Q: How does an antibody grip a helical surface whose glycines offer no side chain to hold, with charged residues on either side? That is the problem posed by this HMA domain-containing protein from Clostridia.

Target: MKTYKCEEMMCEGCVNRIKKGLDGAGIKNTVDLSVKTVTIDGDKDCEAAAVEILDDLGFSAVEV

Starting Fv: VH: QVQLQQSGAEVMKPGASVKISCKGTGYTFILSAIEWVKQRPGHGLERIGEIYPLTGKTNYNEKFRGKATFTADKSSKTAYMQLSSLTSEDSAVYYCARQDYEDYALDYWGQGTSVTVSS VL: DVLMTQTPLSLPVSLGDQASISCRSSQSLLDLLGEDLLEWYLQKPGQSPKLLIYKGSIRASGVPDRFSGSGSGTDFTLKISRVEAEDLGVYYCFQSFSYPYTFGGGTKLEIK

Modelled complex:
């Protein structure tokens, strides 16, 4: 389980886009707008895929 | 270019099982779900369910629970559907399709695999 | 389950006519992003289905501009401004809003 900081996460629209993209790959996730974090519950392949999806959606992912 | 290549036609006897393959190339295979769709001769499209190759998570239409079983092999970029206890009702063309993770559309489809169950 | 009702079931046309196909869902397909999770597919005789329209109105890559999608929520329309012979086949709407995802019953476009 890893948590990433996404500074570009500014509103509920961003949250919904992130959740839709991660859910669309089957990745169990939690998104918290108040602290701008995405938590991935999965193996290293899931973590790598999540970072790729976040980048494709326009979000940076910094491990916290 | 994205391609979904399915295994060839199958002629089966009632009660047998068949396994259909769907190999995805030209994209990151694990990022997209694979949907499975049935079409009987002269009928419309009927969704069977999906697999997420990344996690192995599956979703089945209730009608096909116990009939269809999905698996995927990340290293070979191949999804599989097994149909068990075949009857004449299972005679159909079966498609796989890639579900885009961003907009959930079925943007690329395999060529179809014909399964004929004859006694 | 979300019921997808297409009308008409069969649509005979002459080449060059405008064609209009309706799809109605039993519940709204509008998501929290303001996008309709509704697609249109064409299956030509002997071929796999192909994506024409997604998000209710956006043409997929390579789809001619004579195809247009409109509507929102529960009522959707696919229009073909000038039917060509290559447009023959069965048109399906599909919702990817709520499990289980479902197809409409299909509309066969055929030349008179």
């Amino acid at each position: 389980m890893k948590t990433y900081k996404c500074e570009e996460m500014m509103c509920e629209g961003c949250v919904n886009r992130i959740k839709k993209g991660l859910d669309g790959a089957g990745i169990k996730n939690t998104v918290d707008l108040s602290v701008k974090t995405v938590t991935i519950d999965g193996d290293k392949d899931c973590e790598a895929a999540a970072v790729e999806i976040l980048d494709d959606l326009g979000f940076s992912a910094v491990e916290v | 270019q994205v391609q979904l290549q399915q295994s060839g036609a199958e002629v089966m006897k009632p009660g047998a099982s068949v396994k259909i393959s769907c190999k995805g190339t030209g994209y990151t295979f694990i990022l997209s779900a694979i949907e499975w769709v049935k079409q009987r001769p002269g009928h419309g499209l009927e969704r069977i369910g999906e697999i997420y190759p990344l996690t192995g998570k599956t979703n089945y239409n209730e009608k096909f629970r116990g009939k269809a079983t999905f698996t995927a092999d990340k290293s070979s970029k191949t999804a599989y559907m097994q149909l068990s206890s075949l009857t004449s009702e299972d005679s159909a063309v079966y498609y796989c399709a890639r579900q885009d993770y961003e907009d959930y559309a079925l943007d690329y489809w395999g060529q179809g695999t014909s399964v004929t169950v004859s006694s | 389950d979300v019921l997808m009702t297409q009308t008409p079931l069969s649509l005979p046309v002459s080449l060059g006519d405008q064609a209009s196909i309706s799809c109605r869902s039993s519940q709204s397909l509008l998501d929290l992003l303001g996008e309709d999770l509704l697609e249109w597919y064409l299956q030509k005789p002997g071929q796999s289905p192909k994506l024409l329209i997604y998000k209710g109105s956006i043409r997929a890559s390579g789809v001619p501009d004579r195809f247009s999608g409109s509507g929102s929520g529960t009522d959707f329309t696919l229009k073909i401004s000038r039917v060509e012979a290559e447009d023959l086949g069965v048109y399906y709407c599909f919702q990817s809003f709520s499990y289980p995802y479902t197809f409409g019953g299909g509309t066969k476009l055929e030349i008179k």

A: The structures and binding changes described here are all computed, not measured. Numbering is sequential along each chain, and antibody residues are marked heavy or light. Initially, heavy Tyr52, Tyr101 and Tyr104 surround target Gly24. Heavy Leu31 and Leu54 lie against the helix bearing target Ala49, while light Asp31 and Glu35 form salt bridges with target Lys20.

Q: What does heavy Tyr52Leu/light Glu35Asp do?

A: Predicted affinity decreases. Heavy Tyr52, in CDR-H2, covers target Gly24, Ala25 and Gly26, a stretch that leucine only grazes. The shorter light Asp35, in CDR-L1, loses the bridge to target Lys20, and heavy Tyr104 loses a backbone hydrogen bond. The starting design remains the incumbent, the best so far, on which the next mutant is built.

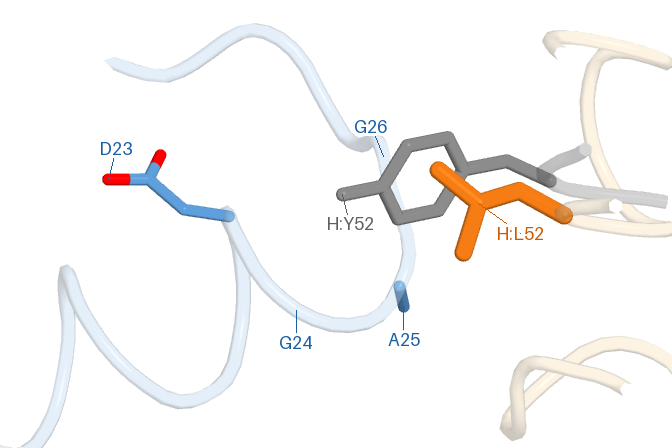
Heavy Tyr52Leu near target Gly24 to Gly26, with the old side chain gray, the new one orange and target residues blue. Here and below, any dashes link polar atoms that lie close in one sampled model; only those that persist from model to model count as bonds in the text.

Q: And heavy Leu54Tyr/Tyr101Met/Tyr104Ile?

A: This mutant is far less likely to bind, by the model. It removes two CDR-H3 rings that cover target Gly24 and enlarges a CDR-H2 leucine nestled against target Ile27, Cys46 and Ala49. No reliable binding geometry emerges, so its new contacts are unknown.

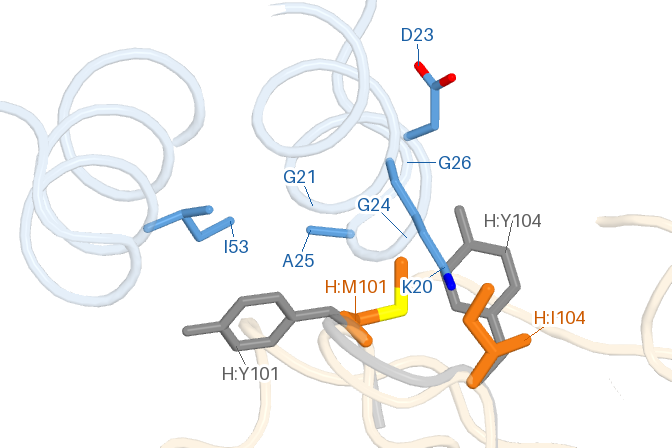
Heavy Tyr101Met/Tyr104Ile overlaid on the earlier design's pose, near target Lys20, Gly24 and Ile53.

Q: What about heavy Tyr101Trp/light Leu32Val/light Leu37Met?

A: Predicted affinity increases, and this becomes the incumbent. Heavy Trp101 gives up tyrosine's hydrogen bond to target Asp56, but extends its packing beyond target Gly21, Gly24 and Ile53 to Ala25, Asp56 and Leu57. In CDR-L1, light Met37 settles against target Lys20, and light Val32 still meets target Asn16. The broader ring plausibly suits this shallow surface, though its contribution is not isolated.

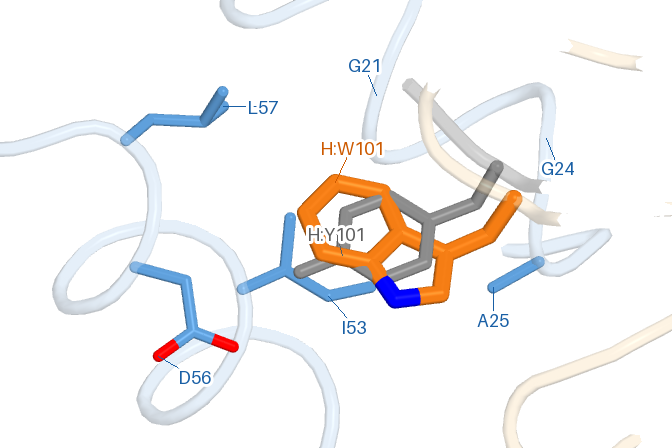
Heavy Tyr101Trp among target Gly21, Gly24, Ala25, Ile53, Asp56 and Leu57.

Q: How does heavy Leu31Ile/light Leu33Phe compare?

A: It is expected to be a weaker binder. Heavy Leu31, in CDR-H1, rests on target Ala49, Glu52 and Ile53, whereas isoleucine makes only glancing contacts, perhaps because it branches nearer the backbone. Light Phe33 meets the same target residues as the leucine did.

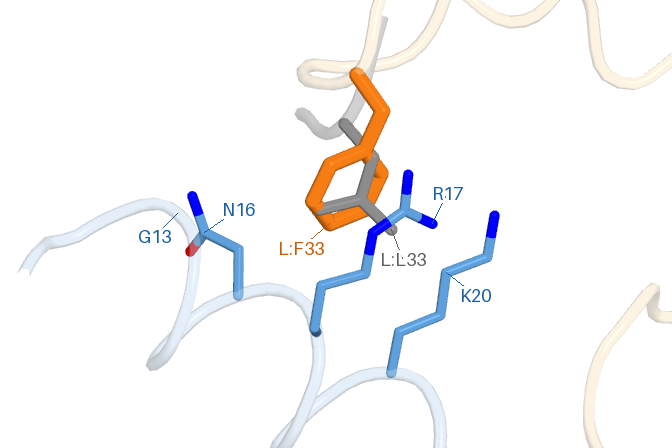
Light Leu33Phe beside target Asn16, Arg17 and Lys20.

Q: What comes of heavy Gln99Met/Glu102Lys?

A: Predicted affinity is higher, and both CDR-H3 substitutions carry forward. Heavy Glu102 only brushes target Leu57, but lysine forms a salt bridge with target Asp56, so the charge reversal probably suits this acidic edge. Neither residue at heavy 99 contacts the target consistently, leaving its role unexplained.

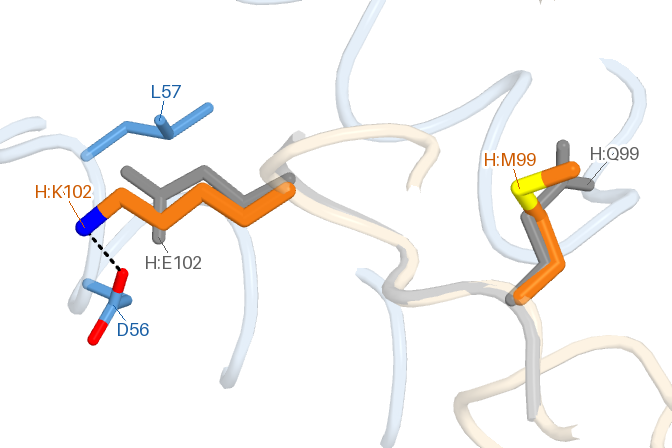
Heavy Gln99Met/Glu102Lys with target Asp56 and Leu57.

Q: And heavy Trp101Tyr/Tyr104Phe?

A: Predicted affinity decreases sharply. Heavy Tyr101 regains its hydrogen bond to target Asp56 but covers less surface. Heavy Phe104 still lies on target Lys20 and Gly24, yet without the hydroxyl it loses the hydrogen bonds to their backbone. Either loss could matter.

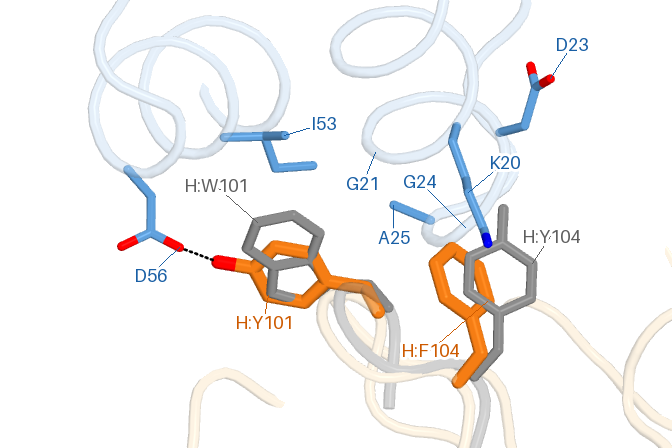
Heavy Trp101Tyr/Tyr104Phe near target Lys20, Gly24, Ile53 and Asp56.

Q: How does heavy Lys102Asp/light Val32Ile fare?

A: It is inferior by the score. Aspartate forfeits the bridge to target Asp56 and may be repelled by it. Light Ile32 touches target Asn16 just as valine does.

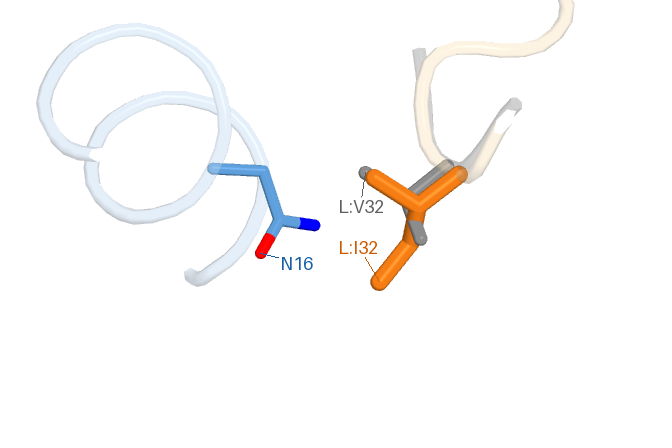
Light Val32Ile beside target Asn16.

Q: What about heavy Leu31Arg/heavy Tyr52Val/light Leu33Thr?

A: A much weaker binder is expected. Heavy Arg31 trades nonpolar packing for salt bridges with target Glu52 and Asp56, while heavy Lys102 loses its own bridge, possibly through competition. Heavy Val52 scarcely reaches target Ala25 and Gly26. Light Thr33 gains a hydrogen bond to target Lys20 but leaves target Arg17. The added polar contacts apparently cannot repay these losses.

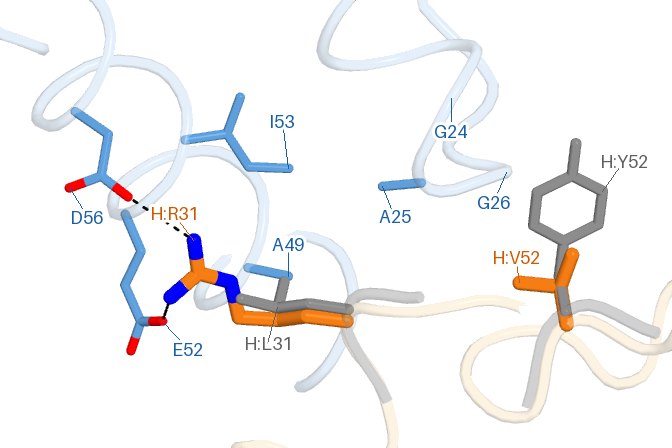
Heavy Leu31Arg/Tyr52Val with target Ala25, Gly26, Glu52 and Asp56.

Q: And heavy Thr55Leu/Tyr104Glu?

A: Predicted affinity is far lower. Heavy Glu104 pairs with target Lys20, but the ring's packing and backbone hydrogen bonds disappear, and heavy Leu54 and Trp101 also lose some packing. Heavy 55, in CDR-H2, stays at the margin with either side chain.

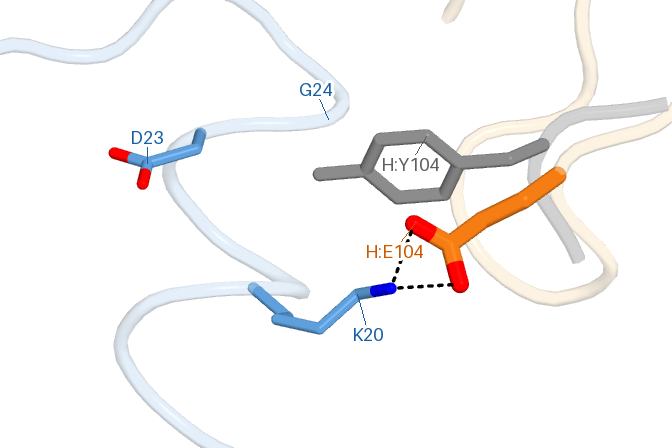
Heavy Tyr104Glu near target Lys20, Asp23 and Gly24.

Q: What happens with heavy Tyr52Arg/heavy Trp101Ile/light Val32Lys?

A: By the model, binding is much less likely. The rings covering target Ala25 and its neighbours are replaced, as is the valine at target Asn16. The mutant cannot be placed with confidence, so no new contacts are available to explain the result.

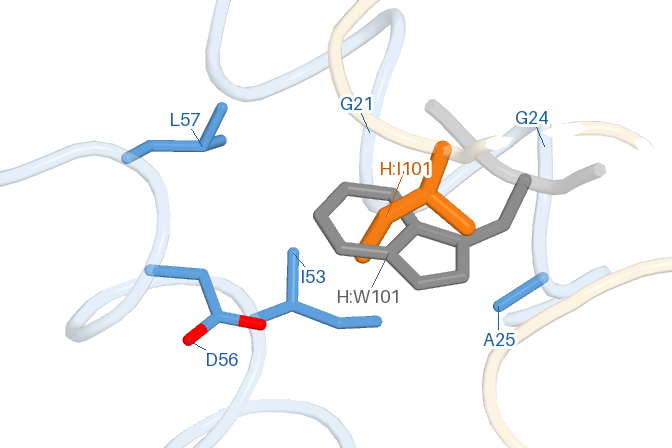
Heavy Trp101Ile with target Gly24, Ala25 and Ile53.

Q: What does heavy Lys102Arg/Tyr104Gly do?

A: It brings a large decrease in predicted affinity. Arginine preserves the bridge to target Asp56, whereas glycine leaves heavy 104 with no lasting contact, making the missing tyrosine the likelier cause.

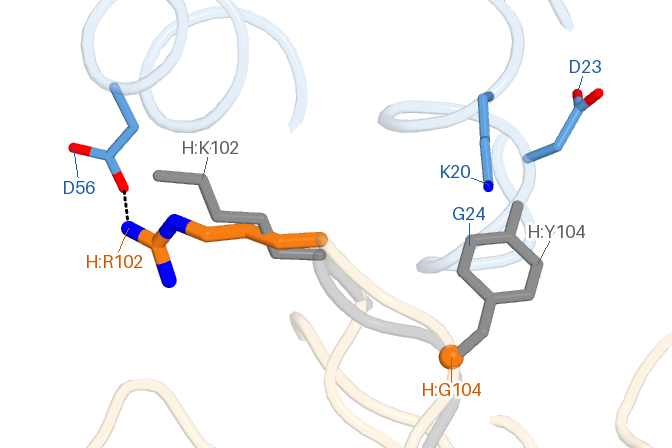
Heavy Lys102Arg/Tyr104Gly near target Lys20, Gly24 and Asp56.

Q: And heavy Trp101Ile/light Asp31Gln/light Val32Thr?

A: This one is far inferior by the score. Heavy Ile101 retains only target Gly24 and Ile53 from tryptophan's footprint. Light Gln31 holds target Lys20 by a hydrogen bond instead of a salt bridge, and light Thr32 lets go of target Asn16. Heavy Lys102 also loses its bridge.

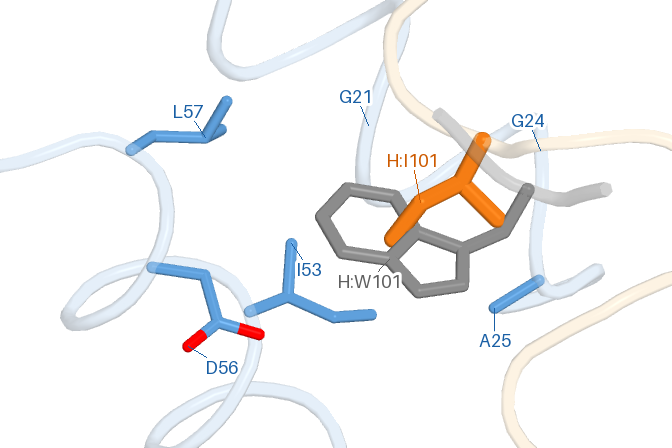
Heavy Trp101Ile among target Gly21, Gly24, Ile53 and Leu57.

Q: How about heavy Thr28Gln/Tyr52Ile?

A: Predicted affinity is lower. Heavy Gln28, in CDR-H1, gains a hydrogen bond to target Glu52, which threonine hardly reaches. However, heavy Ile52 keeps target Gly26 without Ala25, and heavy Leu31 slips off target Ile53.

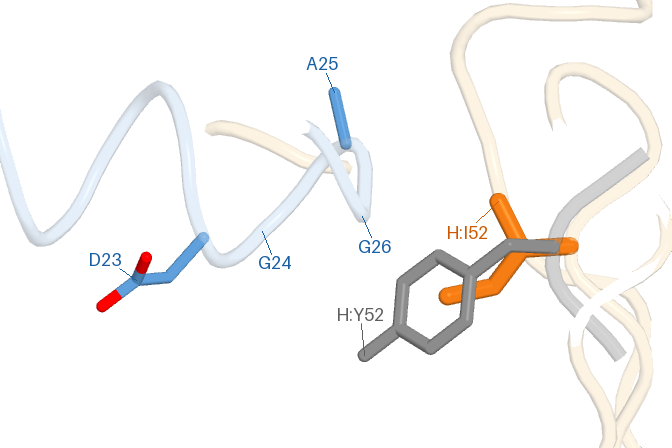
Heavy Tyr52Ile beside target Asp23 to Gly26.

Q: What of heavy Leu31Thr/heavy Tyr52Lys/light Asp31Ser?

A: It is expected to bind more weakly. Heavy Lys52 gives up target Ala25 and hydrogen bonds to the backbone of target Asp23. The smaller heavy Thr31 loses the packing against target Ala49 and Ile53. Light Ser31 abandons target Lys20, although light Glu35 picks up a bridge there.

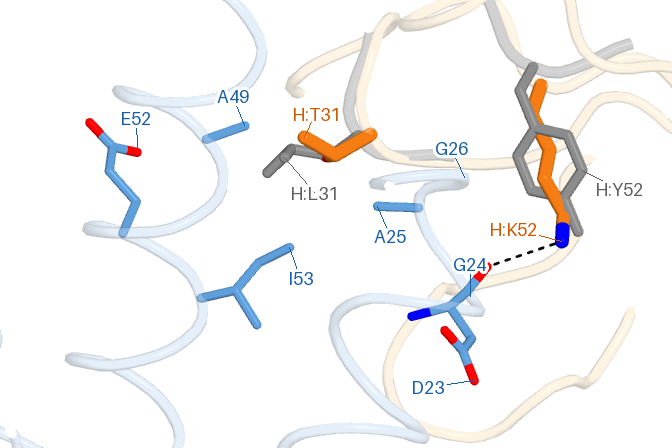
Heavy Leu31Thr/Tyr52Lys with target Asp23, Gly26, Ala49 and Ile53.

Q: And heavy Ser32Asp/Tyr52Phe?

A: This mutant is expected to be a stronger binder and becomes the incumbent. Heavy Phe52 covers target Ala25 and Gly26 as tyrosine does, suggesting that the hydroxyl is dispensable here. Heavy 32, in CDR-H1, has no stable target contact before or after. The contacts do not explain the gain.

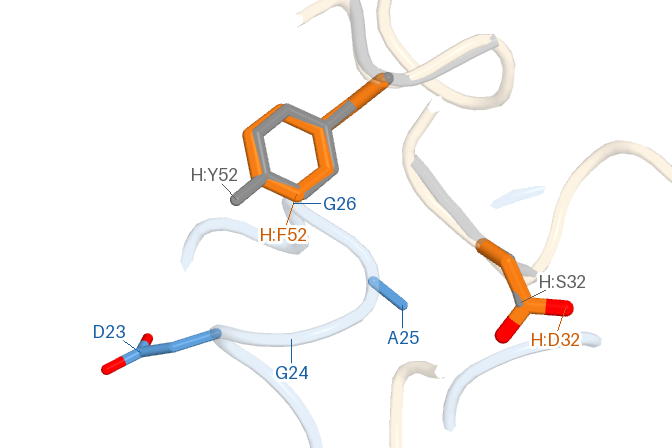
Heavy Ser32Asp/Tyr52Phe with target Asp23 to Gly26.

Q: How does heavy Phe52Ile/light Leu33Phe compare?

A: Predicted affinity is much lower. Heavy Ile52 loses target Gly26, and light Phe33 loses target Arg17. Heavy Trp101 also comes away from target Gly24 and Ala25, and light Met37 from target Lys20, suggesting a wider disturbance of the fit.

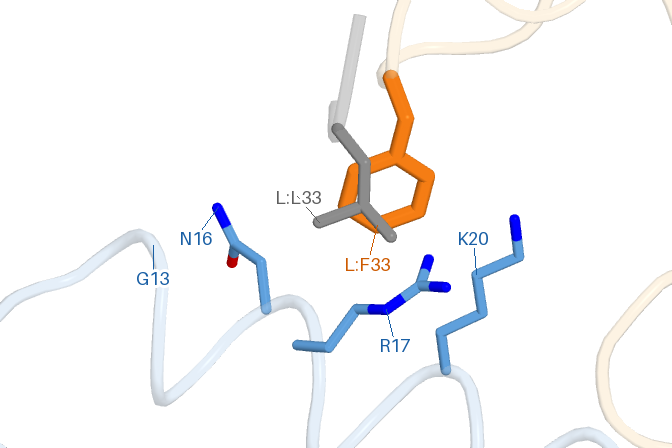
Light Leu33Phe near target Gly13, Asn16, Arg17 and Lys20.

Q: Which design is best overall?

A: The incumbent carrying heavy Ser32Asp/Tyr52Phe/Gln99Met/Tyr101Trp/Glu102Lys and light Leu32Val/Leu37Met. Its predicted affinity is far higher than the starting design's, and its interface is modelled with confidence.

Final Fv: VH: QVQLQQSGAEVMKPGASVKISCKGTGYTFILDAIEWVKQRPGHGLERIGEIFPLTGKTNYNEKFRGKATFTADKSSKTAYMQLSSLTSEDSAVYYCARMDWKDYALDYWGQGTSVTVSS VL: DVLMTQTPLSLPVSLGDQASISCRSSQSLLDVLGEDMLEWYLQKPGQSPKLLIYKGSIRASGVPDRFSGSGSGTDFTLKISRVEAEDLGVYYCFQSFSYPYTFGGGTKLEIK

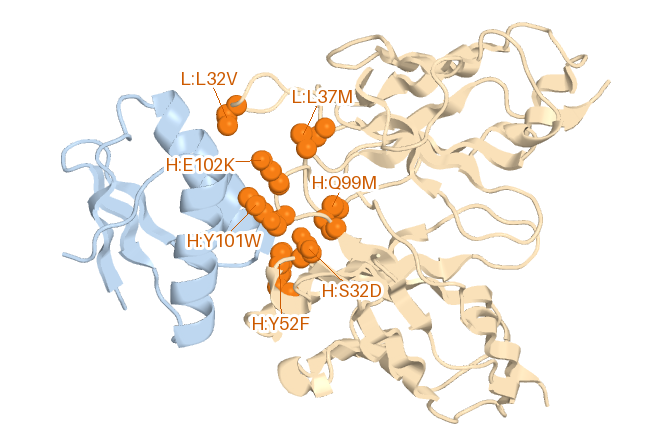
The final complex, with the target pale blue, the binder pale orange and side chains that differ from the start as orange spheres.

Q: So what does this target want from a binder?

A: Every mutant combines substitutions, so preferences at single positions are inferences. The predictions favor aromatic rings over the glycine-rich centre, where flat side chains can approach the backbone: tryptophan at heavy 101, phenylalanine or tyrosine at heavy 52, and tyrosine with its hydrogen-bonding hydroxyl at heavy 104.

Around these, they favor nonpolar packing from leucines at heavy 31, heavy 54 and light 33, with light Val32 and Met37. Complementary charges complete the rim: heavy Lys102 for target Asp56, heavy framework Lys74 for target Asp43 and Asp45, and light Asp31 for target Lys20.

They disfavor an acid at heavy 102, phenylalanine at light 33, and giving up the central rings or heavy Leu31, even in exchange for a new salt bridge or hydrogen bond.